# Minibinder variants against an antibiotic biosynthesis monooxygenase

A glycine is the most distinctive residue of this site: it has no side chain, so the binder rests directly on the target's backbone there. The target is an antibiotic biosynthesis monooxygenase from the FCB group of bacteria, and its partner is a 66-residue helical minibinder. All structures and outcomes here are computed, and none has been checked by experiment.

Target sequence: MFVFISHLTVPPADHADLERHFRERSGLVDDFPGFLYLQLLRPQAGGATHTFLTAWESREAFRRYMRSREHAVSHAREPGEIMGRTEVRHEAYEVLMDSRRPAAWMP

Starting binder: GPLTKREQRIRQLAFKYGGDFFEHVEEAKAEGARTPREIAAALRKKHDYPPEVQAALREYVEEQLQ

Predicted starting complex, target first:
């Protein structure tokens, strides 16, 4: 299981526009083979950085989506002006344990 | 200070191509590239990005390695 995270930083005044951008997503990834789920996380306690988390059965499933028509269609639109004001940082993780998948330790 | 139109465009491209860039930067680092210039040169040499993306690679890598 593989997790790819985008940390999205904008000024507080832009939080609503950033959240609207994701609310209006195409949703094509939702049925893509090897996709598990996604989450958009709003910071608490006055934090400035949103977290966009995607979970995949494997890193290879993620790579297949990045090269797919479904990804290309989802991103065929020009990014909104909000993405030009958004600082993006990425992180990738191998998942060692997920309580929703009670199978043994994930390789 | 306010971002230039070029800086805004680089951020839009970073969002749009973020997964691809992440994978390609990690590959370049594993092959010995260390500085943003070395990494961007490796990406340009190995990948056929759209011209706008090709022009922005060094600035993208600089922003990600801060």
């Amino acid at each position: 299981m593989f997790v790819f995270i985008s940390h999205l930083t904008v000024p507080p005044a832009d939080h609503a526009d950033l959240e609207r951008h994701f609310r209006e997503r195409s949703g094509l990834v939702d049925d893509f083979p090897g996709f598990l789920y996604l989450q958009l996380l709003r910071p608490q306690a006055g934090g400035a950085t949103h977290t966009f988390l995607t979970a995949w059965e494997s890193r290879e499933a993620f790579r297949r989506y990045m090269r797919s028509r479904e990804h290309a269609v989802s991103h065929a639109r020009e990014p909104g002006e909000i993405m030009g004001r958004t600082e993006v940082r990425h992180e990738a993780y191998e998942v060692l344990m997920d309580s929703r998948r009670p199978a043994a330790w994930m390789p | 200070g306010p971002l230039t139109k070029r800086e805004q465009r680089i951020r839009q491209l970073a969002f749009k191509y973020g997964g691809d860039f992440f994978e390609h930067v990690e590959e370049a680092k594993a092959e010995g590239a260390r500085t943003p210039r070395e990494i961007a040169a490796a990406l340009r040499k190995k990948h056929d990005y759209p011209p706008e993306v090709q022009a922005a690679l060094r600035e993208y890598v600089e922003e990600q390695l801060q």

The binder's first helix supplies most of the starting interface. Its Q8, R11 and Q12 gather around that glycine, target G84, while its F15 and F22 meet largely hydrophobic patches. Binder R9 forms a salt bridge with target E78, and binder E23 pairs with target R59 and R63. Each candidate is built from, and compared with, the baseline, meaning the best design so far.

## 1. Q66F

Binder Q66, the last residue of the chain, only grazes target R89. Phenylalanine here is predicted to be very damaging. No reliable binding pose emerges, and so slight an original contact does not explain the loss.

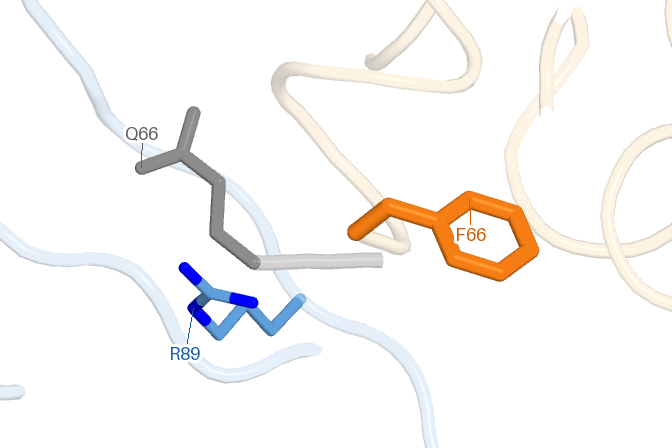
Q66F overlaid on the baseline pose near target R89, with the old side chain gray, the new one orange and target residues blue. Here and below, any dashes link polar atoms that lie close in one sampled model; the text counts only contacts that most of the models share.

## 2. E63D

In the third helix, binder E63 lies close to another negative charge, target E87. The predicted effect of shortening it to aspartate is neutral, and the baseline stands. D63 brushes target R89, while binder F15 loses contact with target H21. Keeping the negative charge may be why little changes.

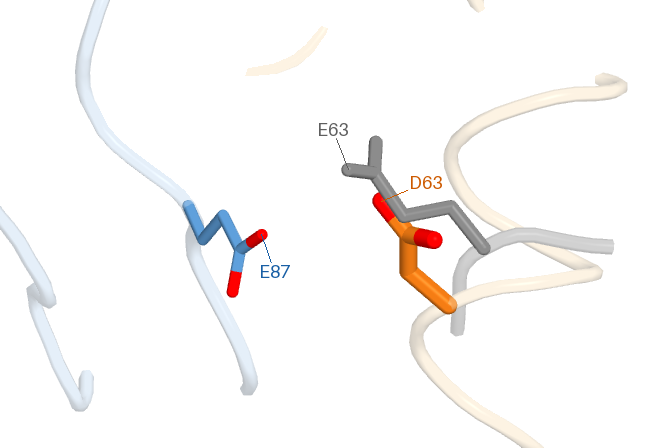
E63D beside target E87.

## 3. G19P

Binder G19, in the first helix, makes only faint contact with target F4, F62 and M66. Proline is predicted to strengthen binding greatly and enters the baseline.

P19 sits against target F4 and M66. Binder F15, F22 and Y60 gain contacts with target L8, E91 and V88, respectively, although F15 leaves target H21 and binder Q64 loses its hydrogen bond to the V88 backbone. The ring probably fills a hydrophobic space that glycine leaves empty, and may also stiffen the local backbone.

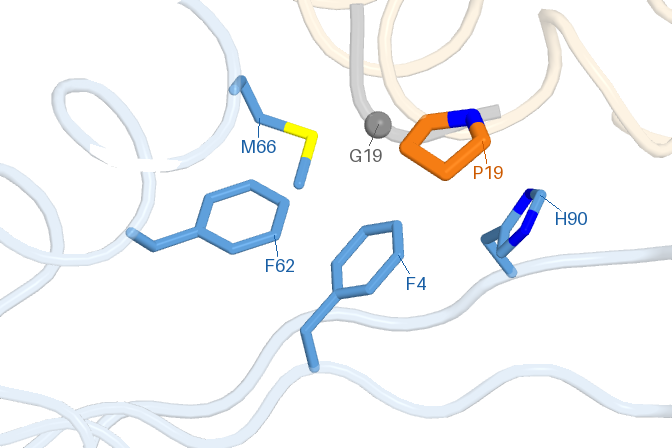
G19P among target F4, F62, M66 and H90.

## 4. E63V

Binder E63, still near the like charge of target E87, now becomes valine. The predicted effect is positive, and the replacement is carried forward. V63 rests against E87. Since aspartate brings no gain, the likely benefit is the exchange of charge repulsion for a small nonpolar contact.

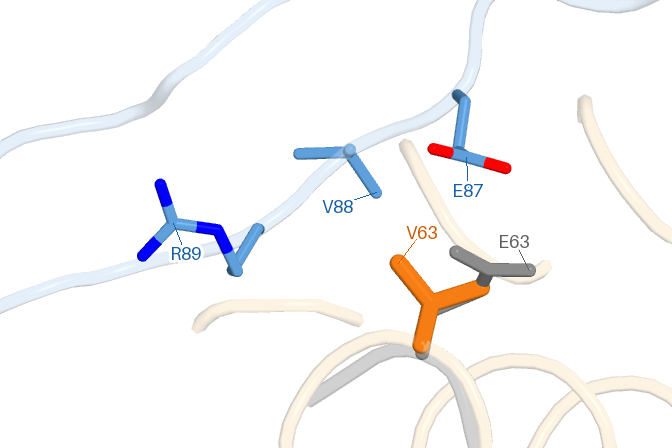
E63V with target E87, V88 and R89.

## 5. G18N

Binder G18, in the first helix, lightly touches target H90. Asparagine is predicted to weaken binding sharply, so glycine stays. The complex cannot be modelled with confidence; there may be too little room for a side chain.

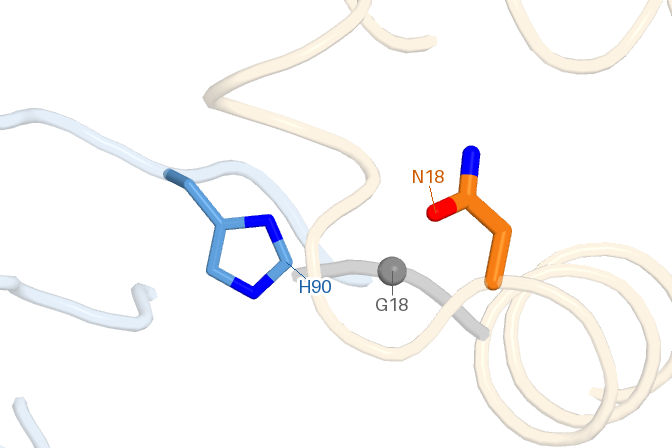
G18N overlaid on the baseline pose beside target H90.

## 6. E23R

This replacement reverses the charge of binder E23, the first-helix partner of target R59 and R63. Its predicted effect is strongly negative, and it is dropped. No dependable pose remains, plausibly because salt bridges give way to repulsion between arginines.

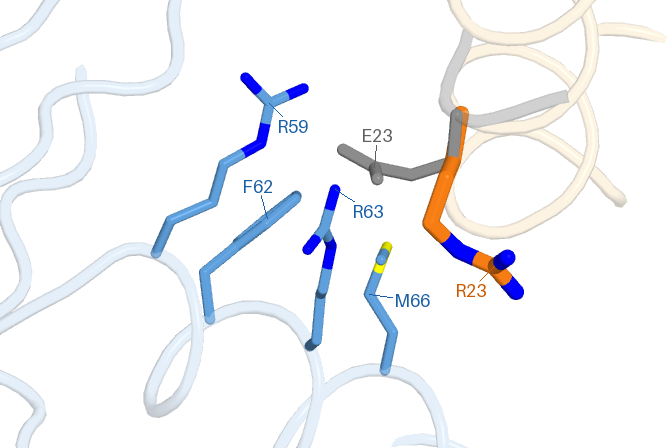
E23R placed on the baseline pose with target R59, F62, R63 and M66.

## 7. R11T

Binder R11 reaches from the first helix to target G84. Threonine is predicted to be highly damaging, leaving the baseline unchanged. The binder's placement becomes uncertain. A short, beta-branched residue probably lacks arginine's reach, and it also suits a helix less well.

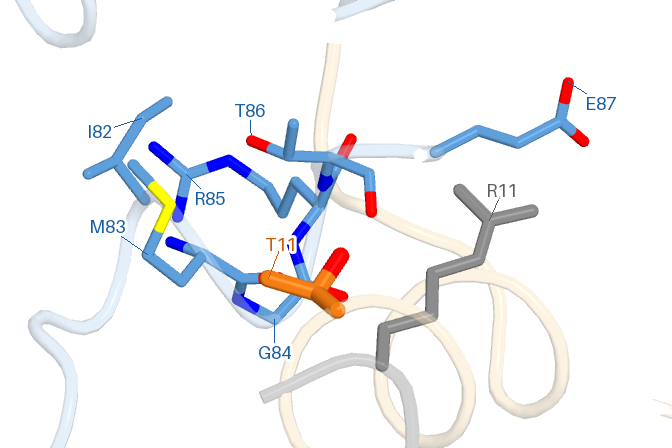
R11T overlaid on the baseline pose along target I82 to E87.

## 8. F15Y

Binder F15, in the first helix, nestles against target L8, F22 and M83. Adding a hydroxyl to its ring is predicted to be advantageous, and tyrosine joins the baseline.

Y15 keeps target L8 and M83, trades target F22 for P79, and hydrogen-bonds to target H21. The patch seems to suit an aromatic ring with a polar tip. The hydrogen bond does not persist in later models, however, so its role is uncertain.

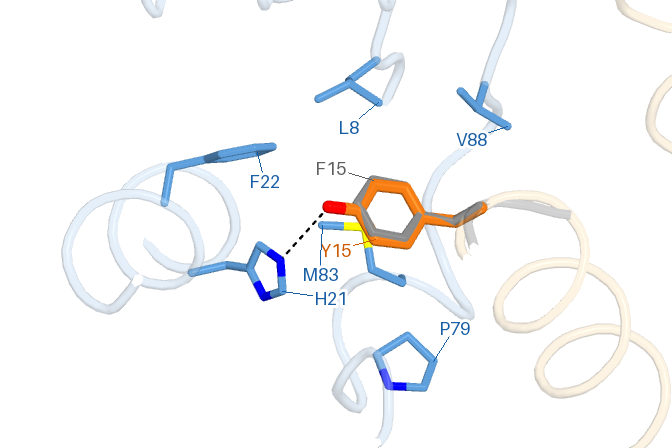
F15Y among target L8, H21, F22, P79, M83 and V88.

## 9. Q8R

Binder Q8 lies against target G84, early in the first helix. Arginine has a large negative predicted effect on this baseline and is not kept. No convincing pose is found, which leaves the cause unresolved.

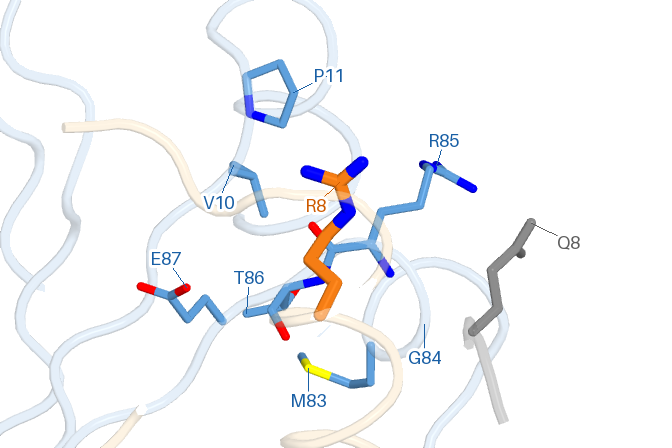
Q8R placed on the baseline pose near target V10, P11 and M83 to E87.

## 10. D20S

In the first helix, binder D20 just reaches target M66. Serine is predicted to weaken binding substantially, so aspartate remains. S20 skims target M66 and H71, and binder E23 gains contact with target F62, but the backbone of binder K16 loses a hydrogen bond to target H75. That loss suggests a local shift that may account for the penalty.

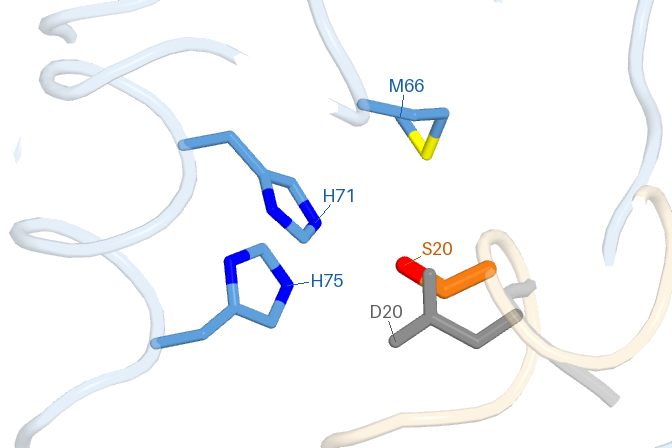
D20S with target M66, H71 and H75.

## 11. R11L

Leucine takes the place of binder R11 and its contact with target G84. The predicted effect is severely negative, and arginine is retained. The candidate has no well-defined pose. Leucine favors helices, so poor helix formation alone is unlikely to explain the sensitivity of this position.

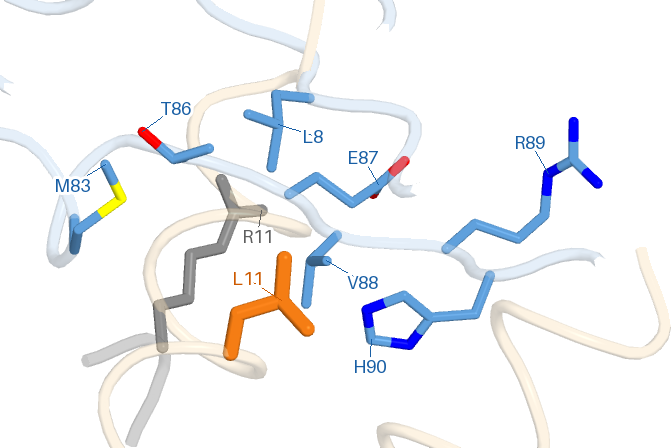
R11L overlaid on the baseline pose near target L8, M83 and T86 to H90.

## 12. R11W

Binder R11, next to target G84, is exchanged for a large aromatic residue. Tryptophan is predicted to weaken binding greatly and is set aside. Again the pose is unreliable. Together, the replacements here suggest a need for arginine's flexible reach, its positive charge, or both.

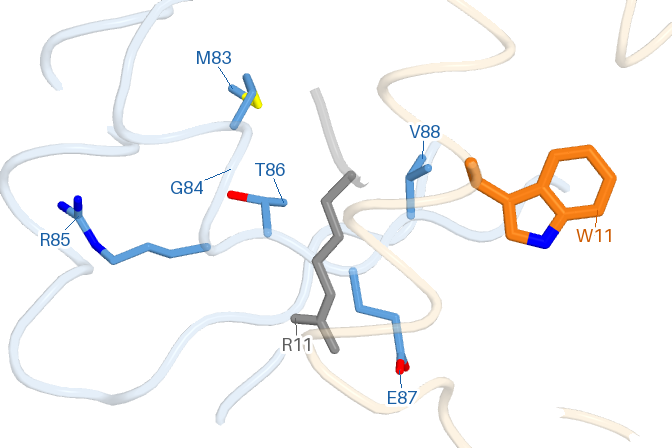
R11W placed on the baseline pose along target M83 to V88.

## 13. L3E

Binder L3, in the opening loop, has marginal contact with target G84 and R85. Glutamate is predicted to be very damaging, and the baseline holds. No credible pose results, despite the nearby positive charge. The interface contacts offer no clear explanation.

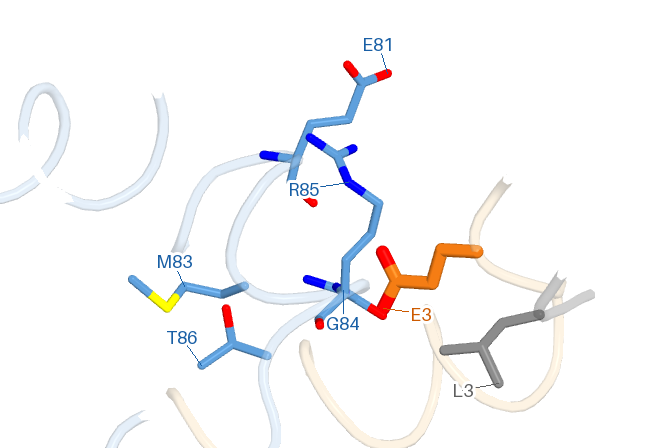
L3E overlaid on the baseline pose near target E81 and M83 to T86.

## 14. L43I+E59H

Binder L43, in the second helix, has no consistent target contact, while binder E59, in the third, sits near the like charge of target E87. Together the replacements are predicted to strengthen binding, and both are carried forward.

I43 remains out of steady contact, and H59 hydrogen-bonds to target E87. Salt bridges also appear between binder R11 and target E87, and between binder E26 and target R59. Relief of repulsion around E87 is a plausible reason, but neither replacement is tested alone, so the gain belongs to the pair.

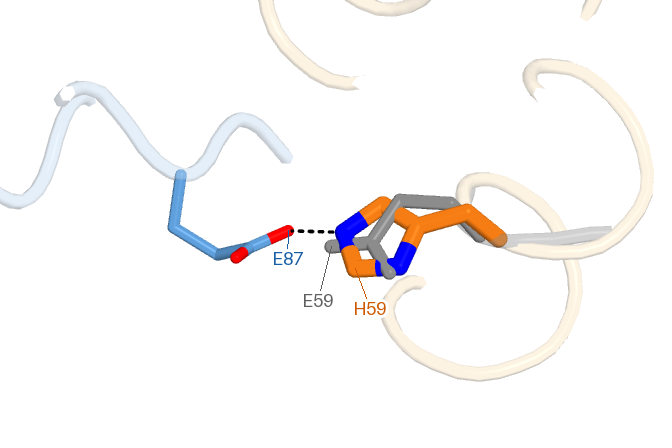
E59H beside target E87.

## 15. Y15R

Binder Y15 now lies against target L8 and M83. With arginine there, the predicted effect is strongly negative, so tyrosine stays. The binder can no longer be placed confidently, probably because a flexible, charged side chain is a poor substitute for a ring on this hydrophobic patch.

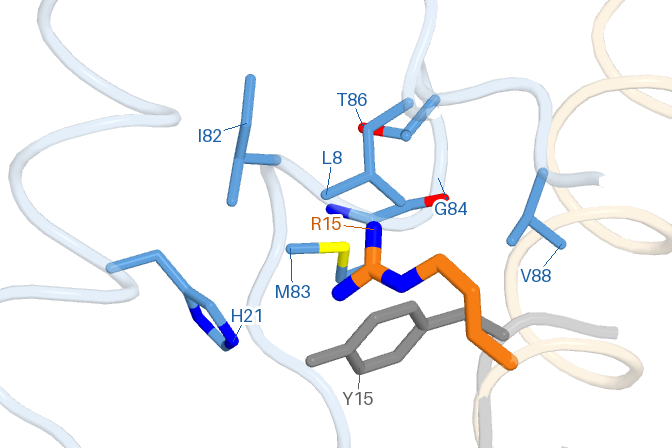
Y15R placed on the baseline pose among target residues including L8, H21 and M83.

## 16. K16Y

Binder K16, in the first helix, contacts target H75 and P79, and forms backbone-mediated hydrogen bonds with H75. Tyrosine is predicted to be highly damaging and is not adopted.

Y16 still touches target H75, but without the hydrogen bonds or the P79 contact. Binder R9 and E26 lose their salt bridges, and binder Y60 leaves target V88. Such scattered losses suggest that the bulky ring changes how the whole binder sits.

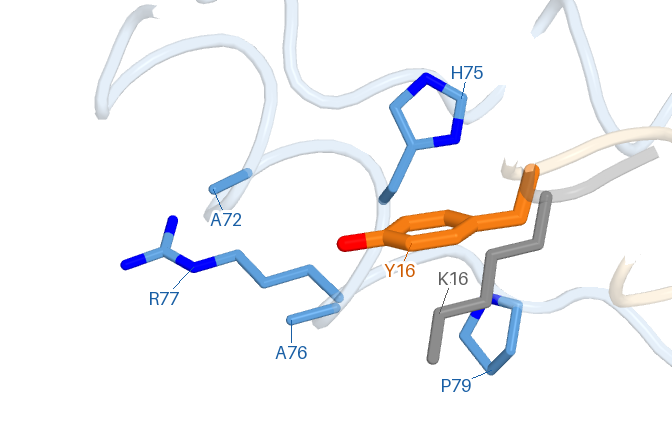
K16Y with target A72, H75, A76, R77 and P79.

## 17. D20Q

In the current baseline, binder D20 rests on target M66. Glutamine is predicted to be tolerated, with no gain to displace aspartate. Q20 only brushes target M66 and H71. Negative charge therefore seems dispensable, and the contrast with serine may reflect survival of the hydrogen bond between the binder K16 backbone and target H75, although the baselines also differ.

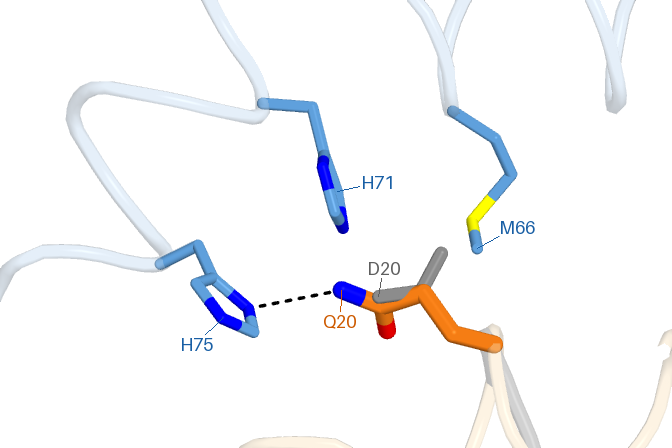
D20Q with target M66, H71 and H75.

## 18. Q8R+R44L

Binder Q8 contacts target G84, whereas binder R44, in the second helix, has no lasting contact with the target. The predicted effect of the pair is neutral, and neither is kept. R8 preserves the G84 contact, and L44 makes no steady contact.

Q8R is thus tolerated here, unlike in candidate 9. The difference could come from R44L, from the intervening L43I+E59H, or from both; the contacts do not settle it.

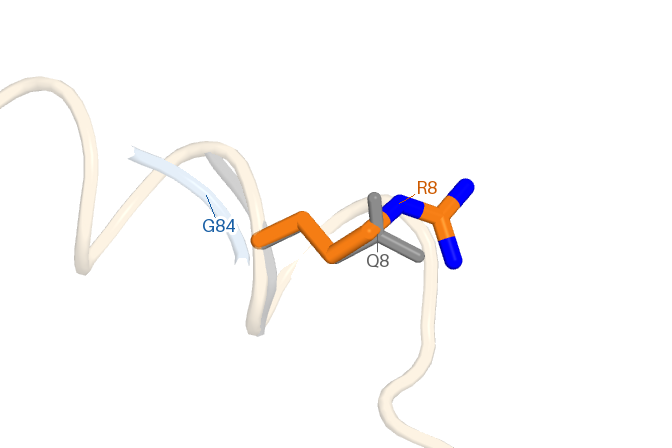
Q8R beside target G84.

## The best design and what the target favors

Candidate 14 is the best design overall and is predicted to bind far better than the start. It carries F15Y+G19P+L43I+E59H+E63V, and its interface is modelled with confidence.

Final binder: GPLTKREQRIRQLAYKYGPDFFEHVEEAKAEGARTPREIAAAIRKKHDYPPEVQAALRHYVEVQLQ

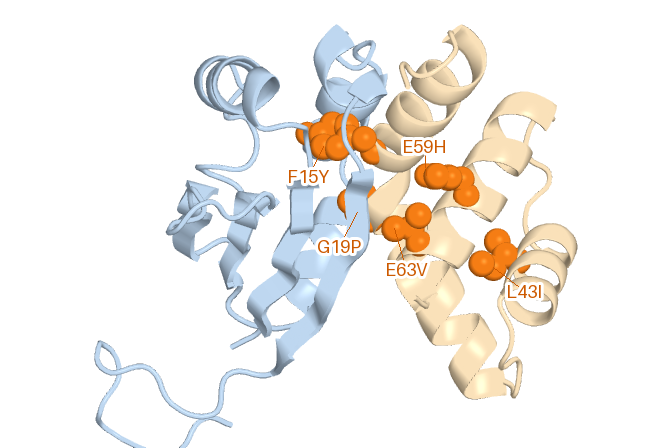
The final complex, with the target pale blue, the binder pale orange and side chains that differ from the start as orange spheres.

The predictions favor a hydrophobic center on the binder's first helix: an aromatic ring at 15, preferably tyrosine, against target L8 and M83, and proline at 19 against target F4 and M66. Binder F22 and Y60, neither varied here, extend the contact along the target strand around H90.

Around this center, they favor complementary charges. Binder R9 and R11 meet target E78 and E87, while binder E23 and E26 face the target's R59 and R63 patch. On the third helix, valine at 63 and histidine at 59, the latter tested only alongside L43I, are preferred to acids near target E87. Binder Q8 and Q12 cover target G84, and binder K16 holds target H75.

The predictions argue against replacing binder R11, enlarging G18, or placing arginine at 15 or 23, tyrosine at 16 or serine at 20. Even lightly contacting ends call for caution, since both L3E and Q66F are predicted to weaken binding greatly.